# Shaping a minibinder against a CG0192 family protein

A glutamine sits beside a patch of phenylalanines and leucines on the target, a CG0192 family protein from *Corynebacterium durum*, offering hydrogen bonds next to a hydrophobic surface. All structures and outcomes here are computed predictions, plausible but untested by experiment.

Target sequence: MSVAEIHSTATLTPSKDEMCAQFSDIAQRLGSYRAVDPAGEVGIEVIVGESNDGRLVQLPVTYRASSDALPGEIMTIHHSVLGSRSVSYATSDTVAITEFIRLIMTGEKCADYSAGGPLFVVVGSGNSPNSTVTSPDITTYDSIHASGTIRIDGERREFSLSFPPINDTVTVNDSTLALVATQSDSSFPVAYLTLS

Starting binder, 80 residues: SLDLEEVDEADVRLNLVFALPSKDSQEALFEAFRALRASGGRSEEIEEALAAILGENLDSFIEQLRARRAARARDDDDRI

This is the structural model for those sequences.
Amino acid sequence: MSVAEIHSTATLTPSKDEMCAQFSDIAQRLGSYRAVDPAGEVGIEVIVGESNDGRLVQLPVTYRASSDALPGEIMTIHHSVLGSRSVSYATSDTVAITEFIRLIMTGEKCADYSAGGPLFVVVGSGNSPNSTVTSPDITTYDSIHASGTIRIDGERREFSLSFPPINDTVTVNDSTLALVATQSDSSFPVAYLTLS
Amino acid sequence: SLDLEEVDEADVRLNLVFALPSKDSQEALFEAFRALRASGGRSEEIEEALAAILGENLDSFIEQLRARRAARARDDDDRI
């Protein structure tokens, strides 16, 4: 089941707004979309907001138990119910990279939320519902890009995954691998995958 | 209820990405929206201005702004 669990009475210290101000150009947080770690251990969230210059920008992050912190940890957050959580860019997190690429290849929908909802519905653009994605190796990353290798359907491939500003226009075609935001009868890509 | 005089400009900007095919048209309508609101335009006048460009897509545009407000119930839970 791809449902992100929500605690409506929980508080975060520092807040998500404070995290966004420190680690992204987000000046006003609008919402998020999520993937679900199949193991149920890593929180995966892409925060979406508006920058001061009017761009719609993204901050992909993961939340882990402090005992599982990644070397690329950018901060810790105290969750009033769950305790301390380690935060990293999702582009640095092999669990998140694997799940995003799997969603893209399979055409599956990103997570529903147990309370509220995602900012928009996100669906992978691929058409290979049985694709397997394993063994990520992230060689370079920044806050919105990751590159490395990953095994897809038994074959090791080079990948590049990016979460660029949403209101940037990128030419797409039927073979474009992306996470696609949908709303009513319209859509636009929000994350882009290149395989080679 | 959705009040176009008070709606968050960022929500409007995002919704225009879905509604219009080009960045130039998105920006043009956004700036017209801001200008009308800054000049004291009422929700009805703002809606008419949006309708002039969005046409039959206006109702969907408004409904998506409402839905986005409802979805803003924040996912602050990183329980896993």

That glutamine is target Q183. Below, target residues are labeled as such, and all others belong to the binder. Helix 1 of the binder lays L14, V17 and F18 against the hydrophobic patch, helix 2 supplies a salt bridge, and helix 4 runs past the glutamine. Each step makes substitutions in the incumbent, the best design so far.

## Step 1: Q26Y/A71T/R74M

Q26 in helix 2 grazes target N167. In helix 4, A71 has no steady partner and R74 brushes target I6. By the model's reckoning, the variant is a far weaker binder than the incumbent. It has no reliable pose, and the sparse original contacts do not explain why.

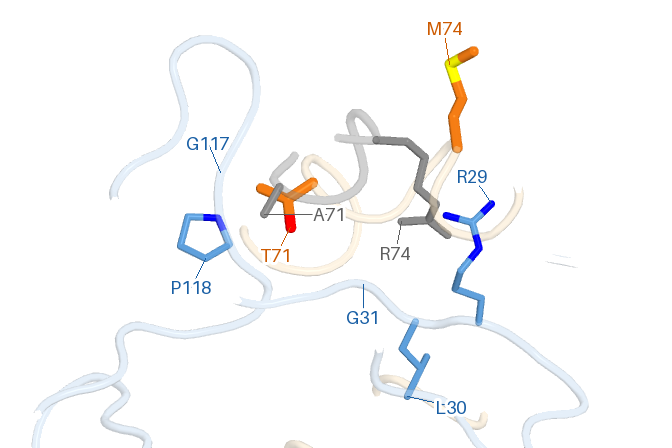
R74M and A71T near target R29, L30 and P118, with old side chains gray, new ones orange and target residues blue. Throughout, dashed lines are the polar contacts of just the one model drawn; the text goes by what most predictions agree on, which may be fewer bonds.

## Step 2: F18N/S60N/R74K

F18 nestles among target F120, A181, Q183 and F188. In helix 4, S60 hydrogen-bonds to target S184, while R74 is peripheral. Relative to the incumbent, predicted affinity is sharply lowered. No dependable pose emerges, plausibly because a small polar asparagine cannot replace the ring's packing, although F18N is not tested alone.

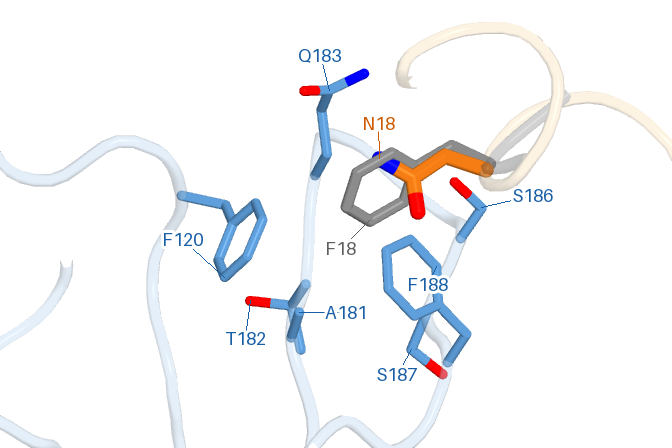
F18N among target F120, Q183 and F188.

## Step 3: R68H/D76H/I80Y

R68 in helix 4 rests on target L119 and hydrogen-bonds to target Q183. In the tail, D76 is free and I80 skims target L82 and R85. Computed scoring places the variant level with the incumbent, which stays. H68 keeps the hydrogen bond, and Y80 packs against target Y63, H79 and L82 and bonds to target R85. L14 loses target F120, perhaps offsetting those gains.

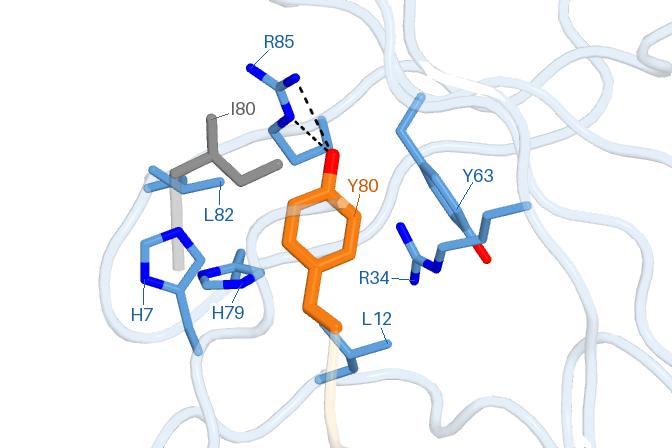
I80Y with target Y63, H79, L82 and R85.

## Step 4: Q64S/D75G/D77I

Q64 in helix 4 lies against target Q183 and hydrogen-bonds to target S184; neither tail aspartate has a lasting contact. When the variant is modeled, the complex is greatly destabilized, and its geometry is uncertain. Serine may be too short to reach the glutamine's partners.

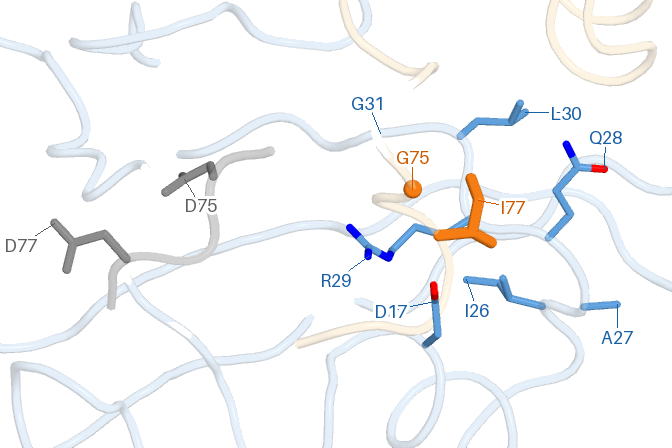
D77I and D75G near target Q28, R29 and L30.

## Step 5: N15Q/A71R/D77I

N15 in helix 1 hydrogen-bonds to target Q183, whereas A71 and D77 are unengaged. This variant is predicted to be a stronger binder than the incumbent, and all three substitutions carry forward. Q15 keeps the bond, R71 reaches the backbone of target P118, and I77 grazes target H7. R13 gains packing against target E50, though Q64 and R68 lose their hydrogen bonds. Arginine's long reach to a backbone carbonyl may help, but its share cannot be separated.

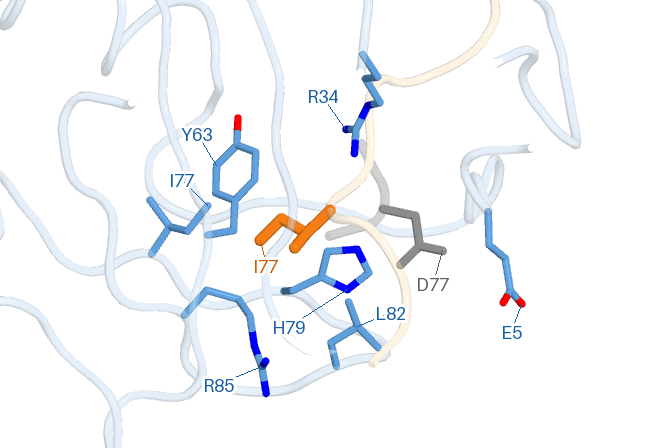
D77I with target R34, Y63 and H79.

## Step 6: R13L/Q64T/R74Q

R13 in helix 1 forms a salt bridge with target E50 and bonds to the backbone of target G54. Q64 leans on target Q183, and R74 is free. According to the prediction, the variant binds worse than the incumbent. In a shifted pose, L13 packs against target E50, R55 and L56, while T64 scarcely reaches target Q183. Losing arginine's polar interactions probably contributes.

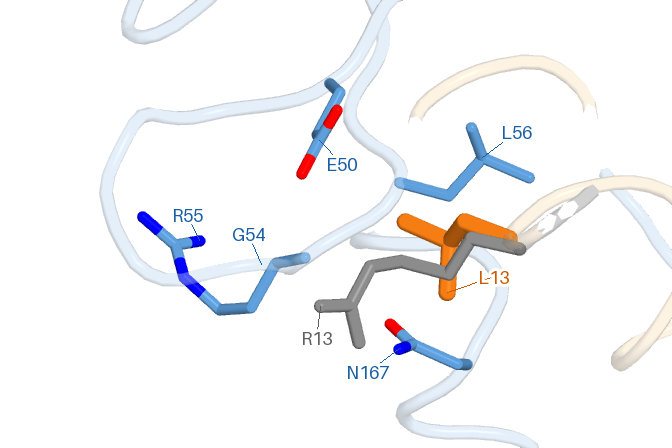
R13L beside target E50, G54 and L56.

## Step 7: A10N/R13N/L14F

Along helix 1, A10 fits against target L30 and E50, R13 pairs with target E50, and L14 contacts target L56, L119 and F120. By the model's reckoning, this is a far weaker binder than the incumbent. Its placement is unresolved; crowding at positions 10 and 14 and the missing charge are all possible causes.

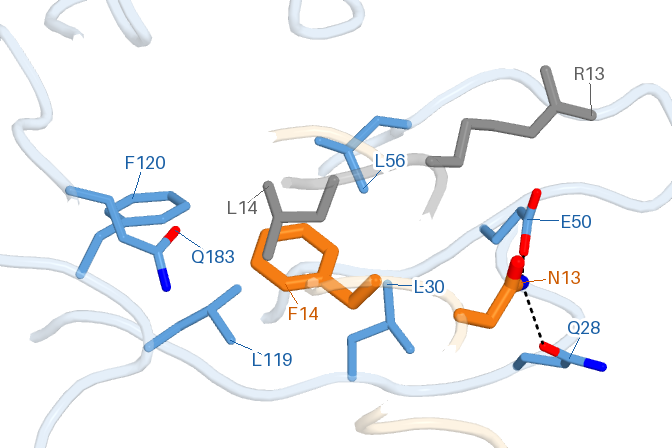
L14F and R13N with target E50, L56 and F120.

## Step 8: E27L/D75W

Consider E27 in helix 2, which brushes target N167, and D75, which brushes target R29. With both replaced, predicted affinity falls far below the incumbent's. The model finds no trustworthy pose. Two acidic side chains become hydrophobic, but such faint contacts leave the loss unexplained.

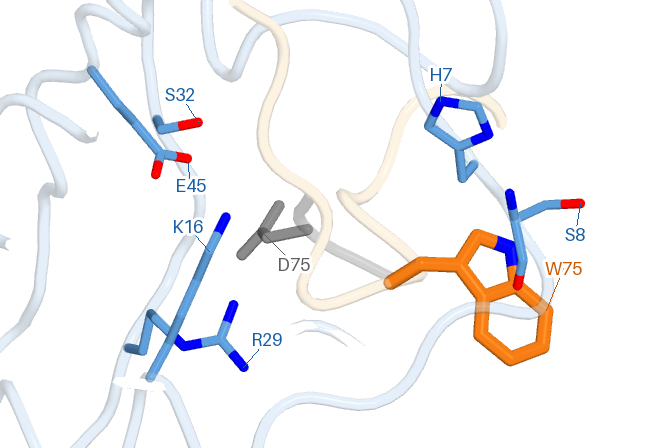
D75W near target H7, K16 and R29.

## Step 9: L14E/I80V

L14 sits against target L56, L119 and F120, while I80 just reaches target R85. Computed scoring places the variant far below the incumbent, with no settled pose. The likely cost is stripping water from a carboxylate to press it against nonpolar side chains.

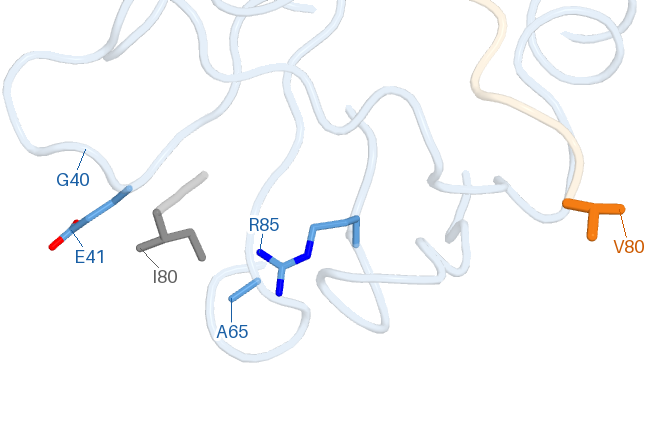
I80V near target E41, A65 and R85.

## Step 10: L14F/F18W/D76R

L14 and F18 share target F120, and D76 now rests against target H7. When these substitutions are modeled, the complex is severely destabilized. No reliable arrangement remains. Both helix positions stay hydrophobic but grow, suggesting that shape matters as well as oiliness.

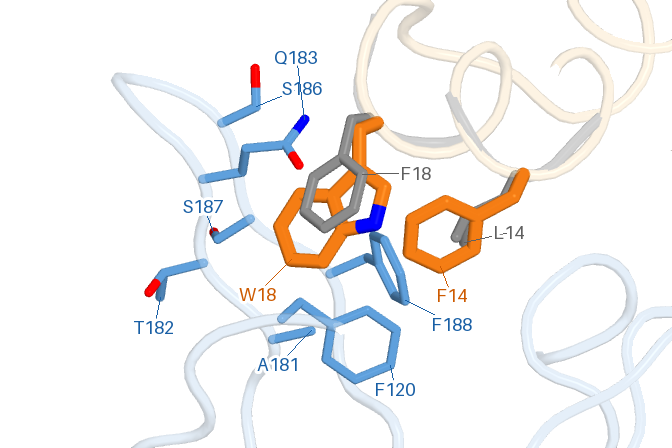
F18W and L14F with target F120, Q183 and F188.

## Step 11: F18E/D76Y

F18 occupies the surface between target F120, A181 and F188, and D76 contacts target H7. The variant is expected to be a much weaker binder than the incumbent. It cannot be placed with confidence. As in step 2, a polar side chain seems a poor replacement for the ring.

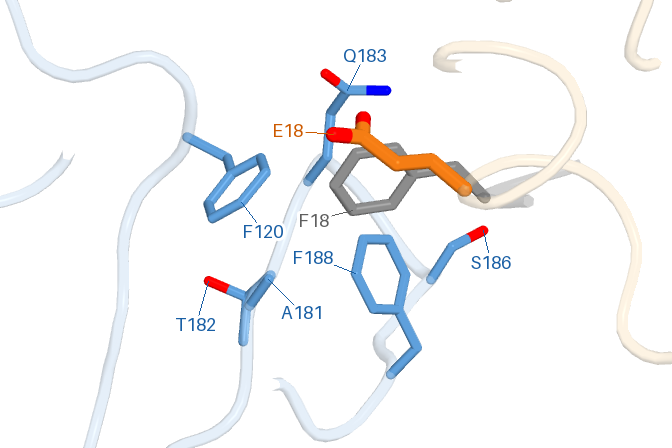
F18E among target F120, A181 and F188.

## Step 12: Q64H/R69Q

Q64 packs against target Q183, while R69, also in helix 4, has no steady partner. According to the prediction, the variant binds better than the incumbent, and both substitutions are kept. The pose shifts, and H64 both packs against and hydrogen-bonds to target Q183. A rigid polar ring plausibly suits that amide, though removing the charge at position 69 may also matter.

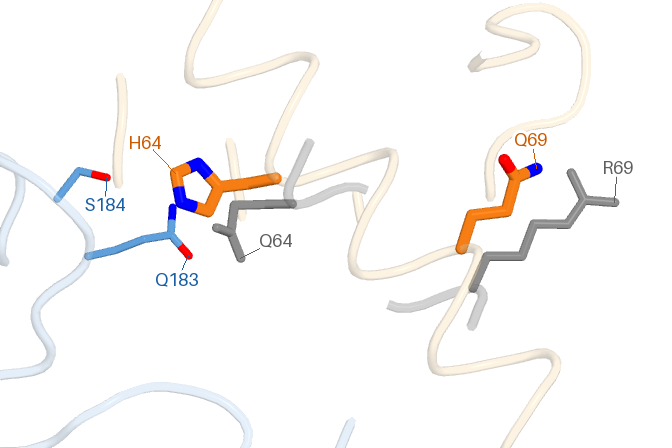
Q64H and R69Q with target Q183 and S184.

## Step 13: L14Y/R71V/D78Y

L14 lies in the hydrophobic patch, R71 bonds to the backbone of target G117 and P118, and D78 in the tail grazes target S8. The model reckons this a far weaker binder than the incumbent and gives no firm pose. Tyrosine may overfill the leucine's space, and valine's side chain cannot donate hydrogen bonds.

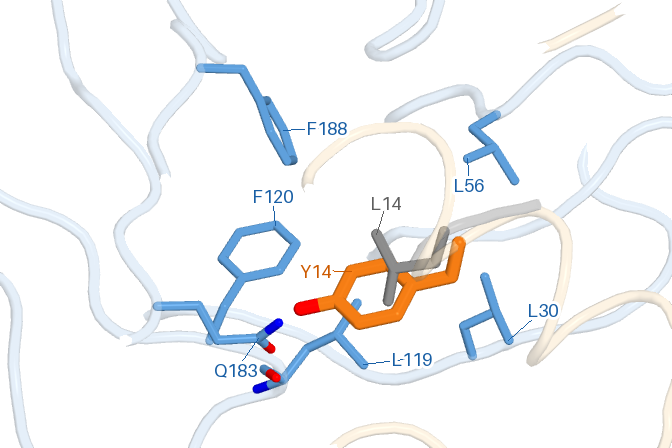
L14Y among target L56, L119 and F120.

## Step 14: L29A/D75G/R79N

Consider L29 in helix 2 and D75 and R79 in the tail, none of which steadily touches the target. With these substitutions, predicted affinity is raised, and the variant becomes the incumbent. N79 packs against target Y113, hydrogen-bonds to the backbone of target G117, and bonds through its own backbone to target K16. A29 and G75 remain unengaged, and R68 leaves target L119. Asparagine may anchor the tail, perhaps helped by glycine's flexibility, but neither effect is isolated.

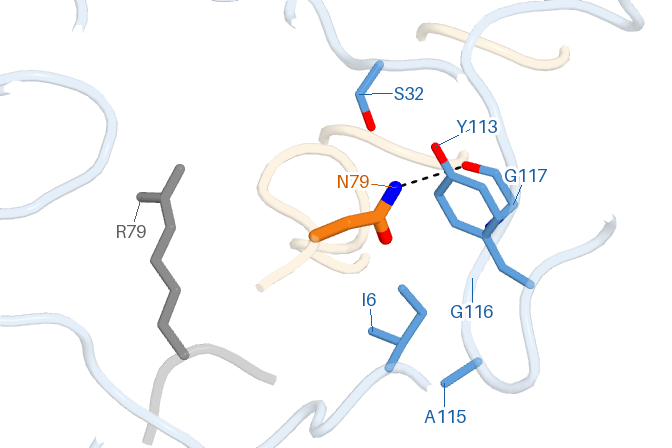
R79N with target Y113, A115 and G117.

## Step 15: K23R/E27L/N79H

K23 in helix 2 forms a salt bridge with target D168, E27 is free, and N79 holds target K16, Y113 and G117. Computed scoring puts the variant far below the incumbent. R23 instead lies against target N167 and the like-charged target R55, the binder's H79 only skims target R29, and A10 loses target E50. Repulsion and a released tail could both contribute.

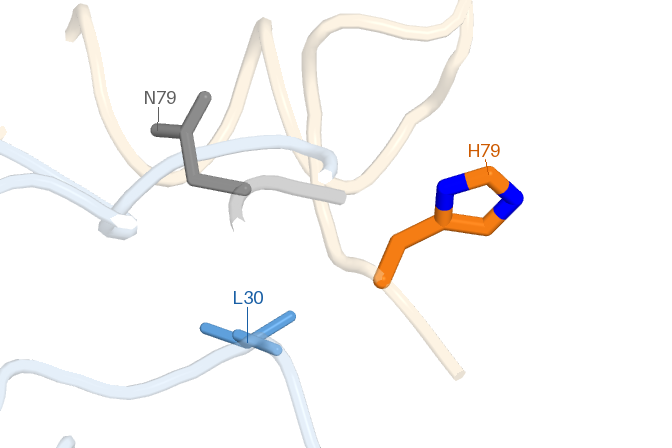
N79H with target L30.

## Step 16: F18I/R68L/I77W

F18 spans the patch, R68 now bonds to the backbone of target L30, and I77 lightly touches target R29 through G31. When the variant is modeled, the complex is strongly destabilized. I18 keeps target Q183 and F188 but loses target F120, A181 and T182. L68 merely grazes target L119, and H64 loses its hydrogen bond. W77 gains packing on target L30 and G31, apparently too little to repay the thinner central interface.

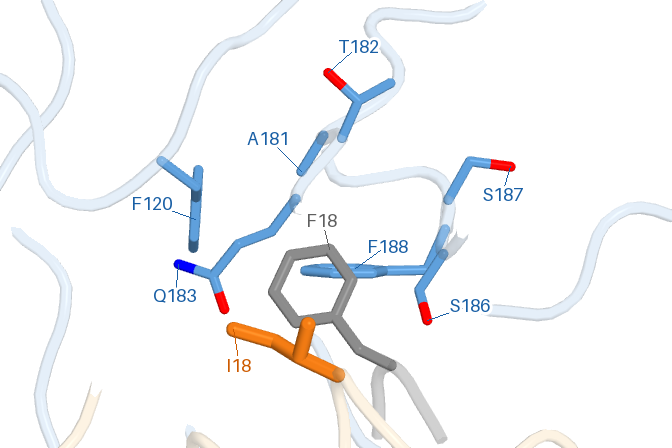
F18I among target F120, Q183 and F188.

## Step 17: S60R/I77K/N79V

S60 grazes target S184, I77 skims target R29 through G31, and N79 engages target K16, Y113 and G117. The variant is predicted to be a far weaker binder than the incumbent. The pose shifts: R60 meets target S184, K77 is free, and V79 only brushes target S114. D8 and R13 also lose hydrogen bonds. Removing the amide at position 79 may loosen the tail, as in step 15.

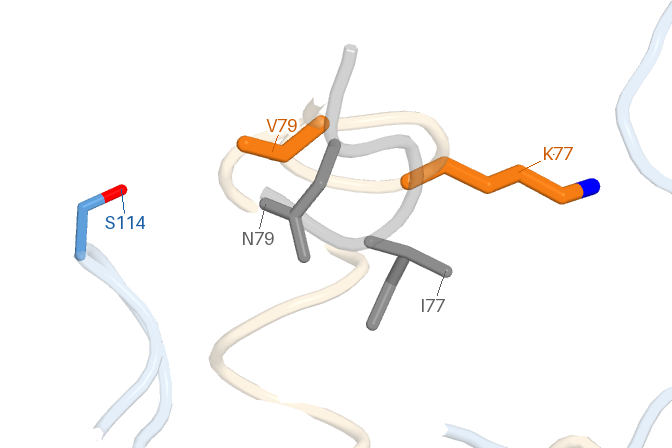
N79V and I77K with target S114.

## The resulting design

The best design comes from step 14 and carries N15Q/L29A/Q64H/R69Q/A71R/D75G/D77I/R79N. It is predicted to bind far better than the start, with a confidently modeled interface.

Final sequence: SLDLEEVDEADVRLQLVFALPSKDSQEAAFEAFRALRASGGRSEEIEEALAAILGENLDSFIEHLRARQARRARGDIDNI

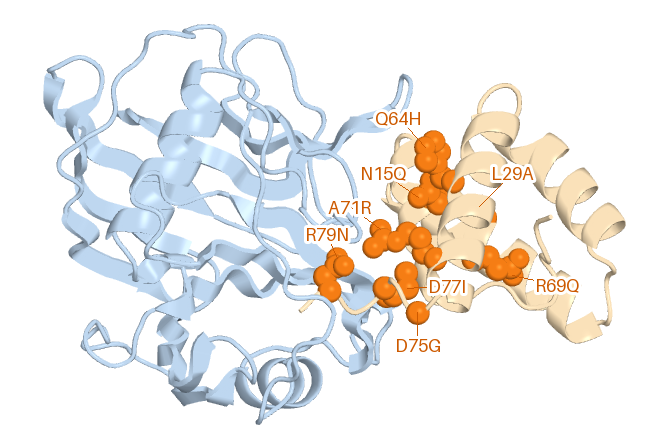
The whole final complex, with the target pale blue, the binder pale orange and side chains that differ from the start as orange spheres.

## What this target wants

The predictions favor a closely fitted hydrophobic center on helix 1: leucine at 14 against target L56, L119 and F120, and phenylalanine at 18 against target F120, A181 and F188. Every variant altering either fares far worse, although each includes other substitutions.

Around that center, they favor R13 paired with target E50, K23 paired with target D168, and hydrogen-bonding side chains, Q15 and H64, at target Q183. R71 and N79 supply polar groups for the target's loop backbone around G117.

The predictions argue against charged or larger side chains at 14 and 18, smaller ones at 18 or 64, and disturbing the salt bridges or N79. They also discourage trading central packing for extra contacts in the tail.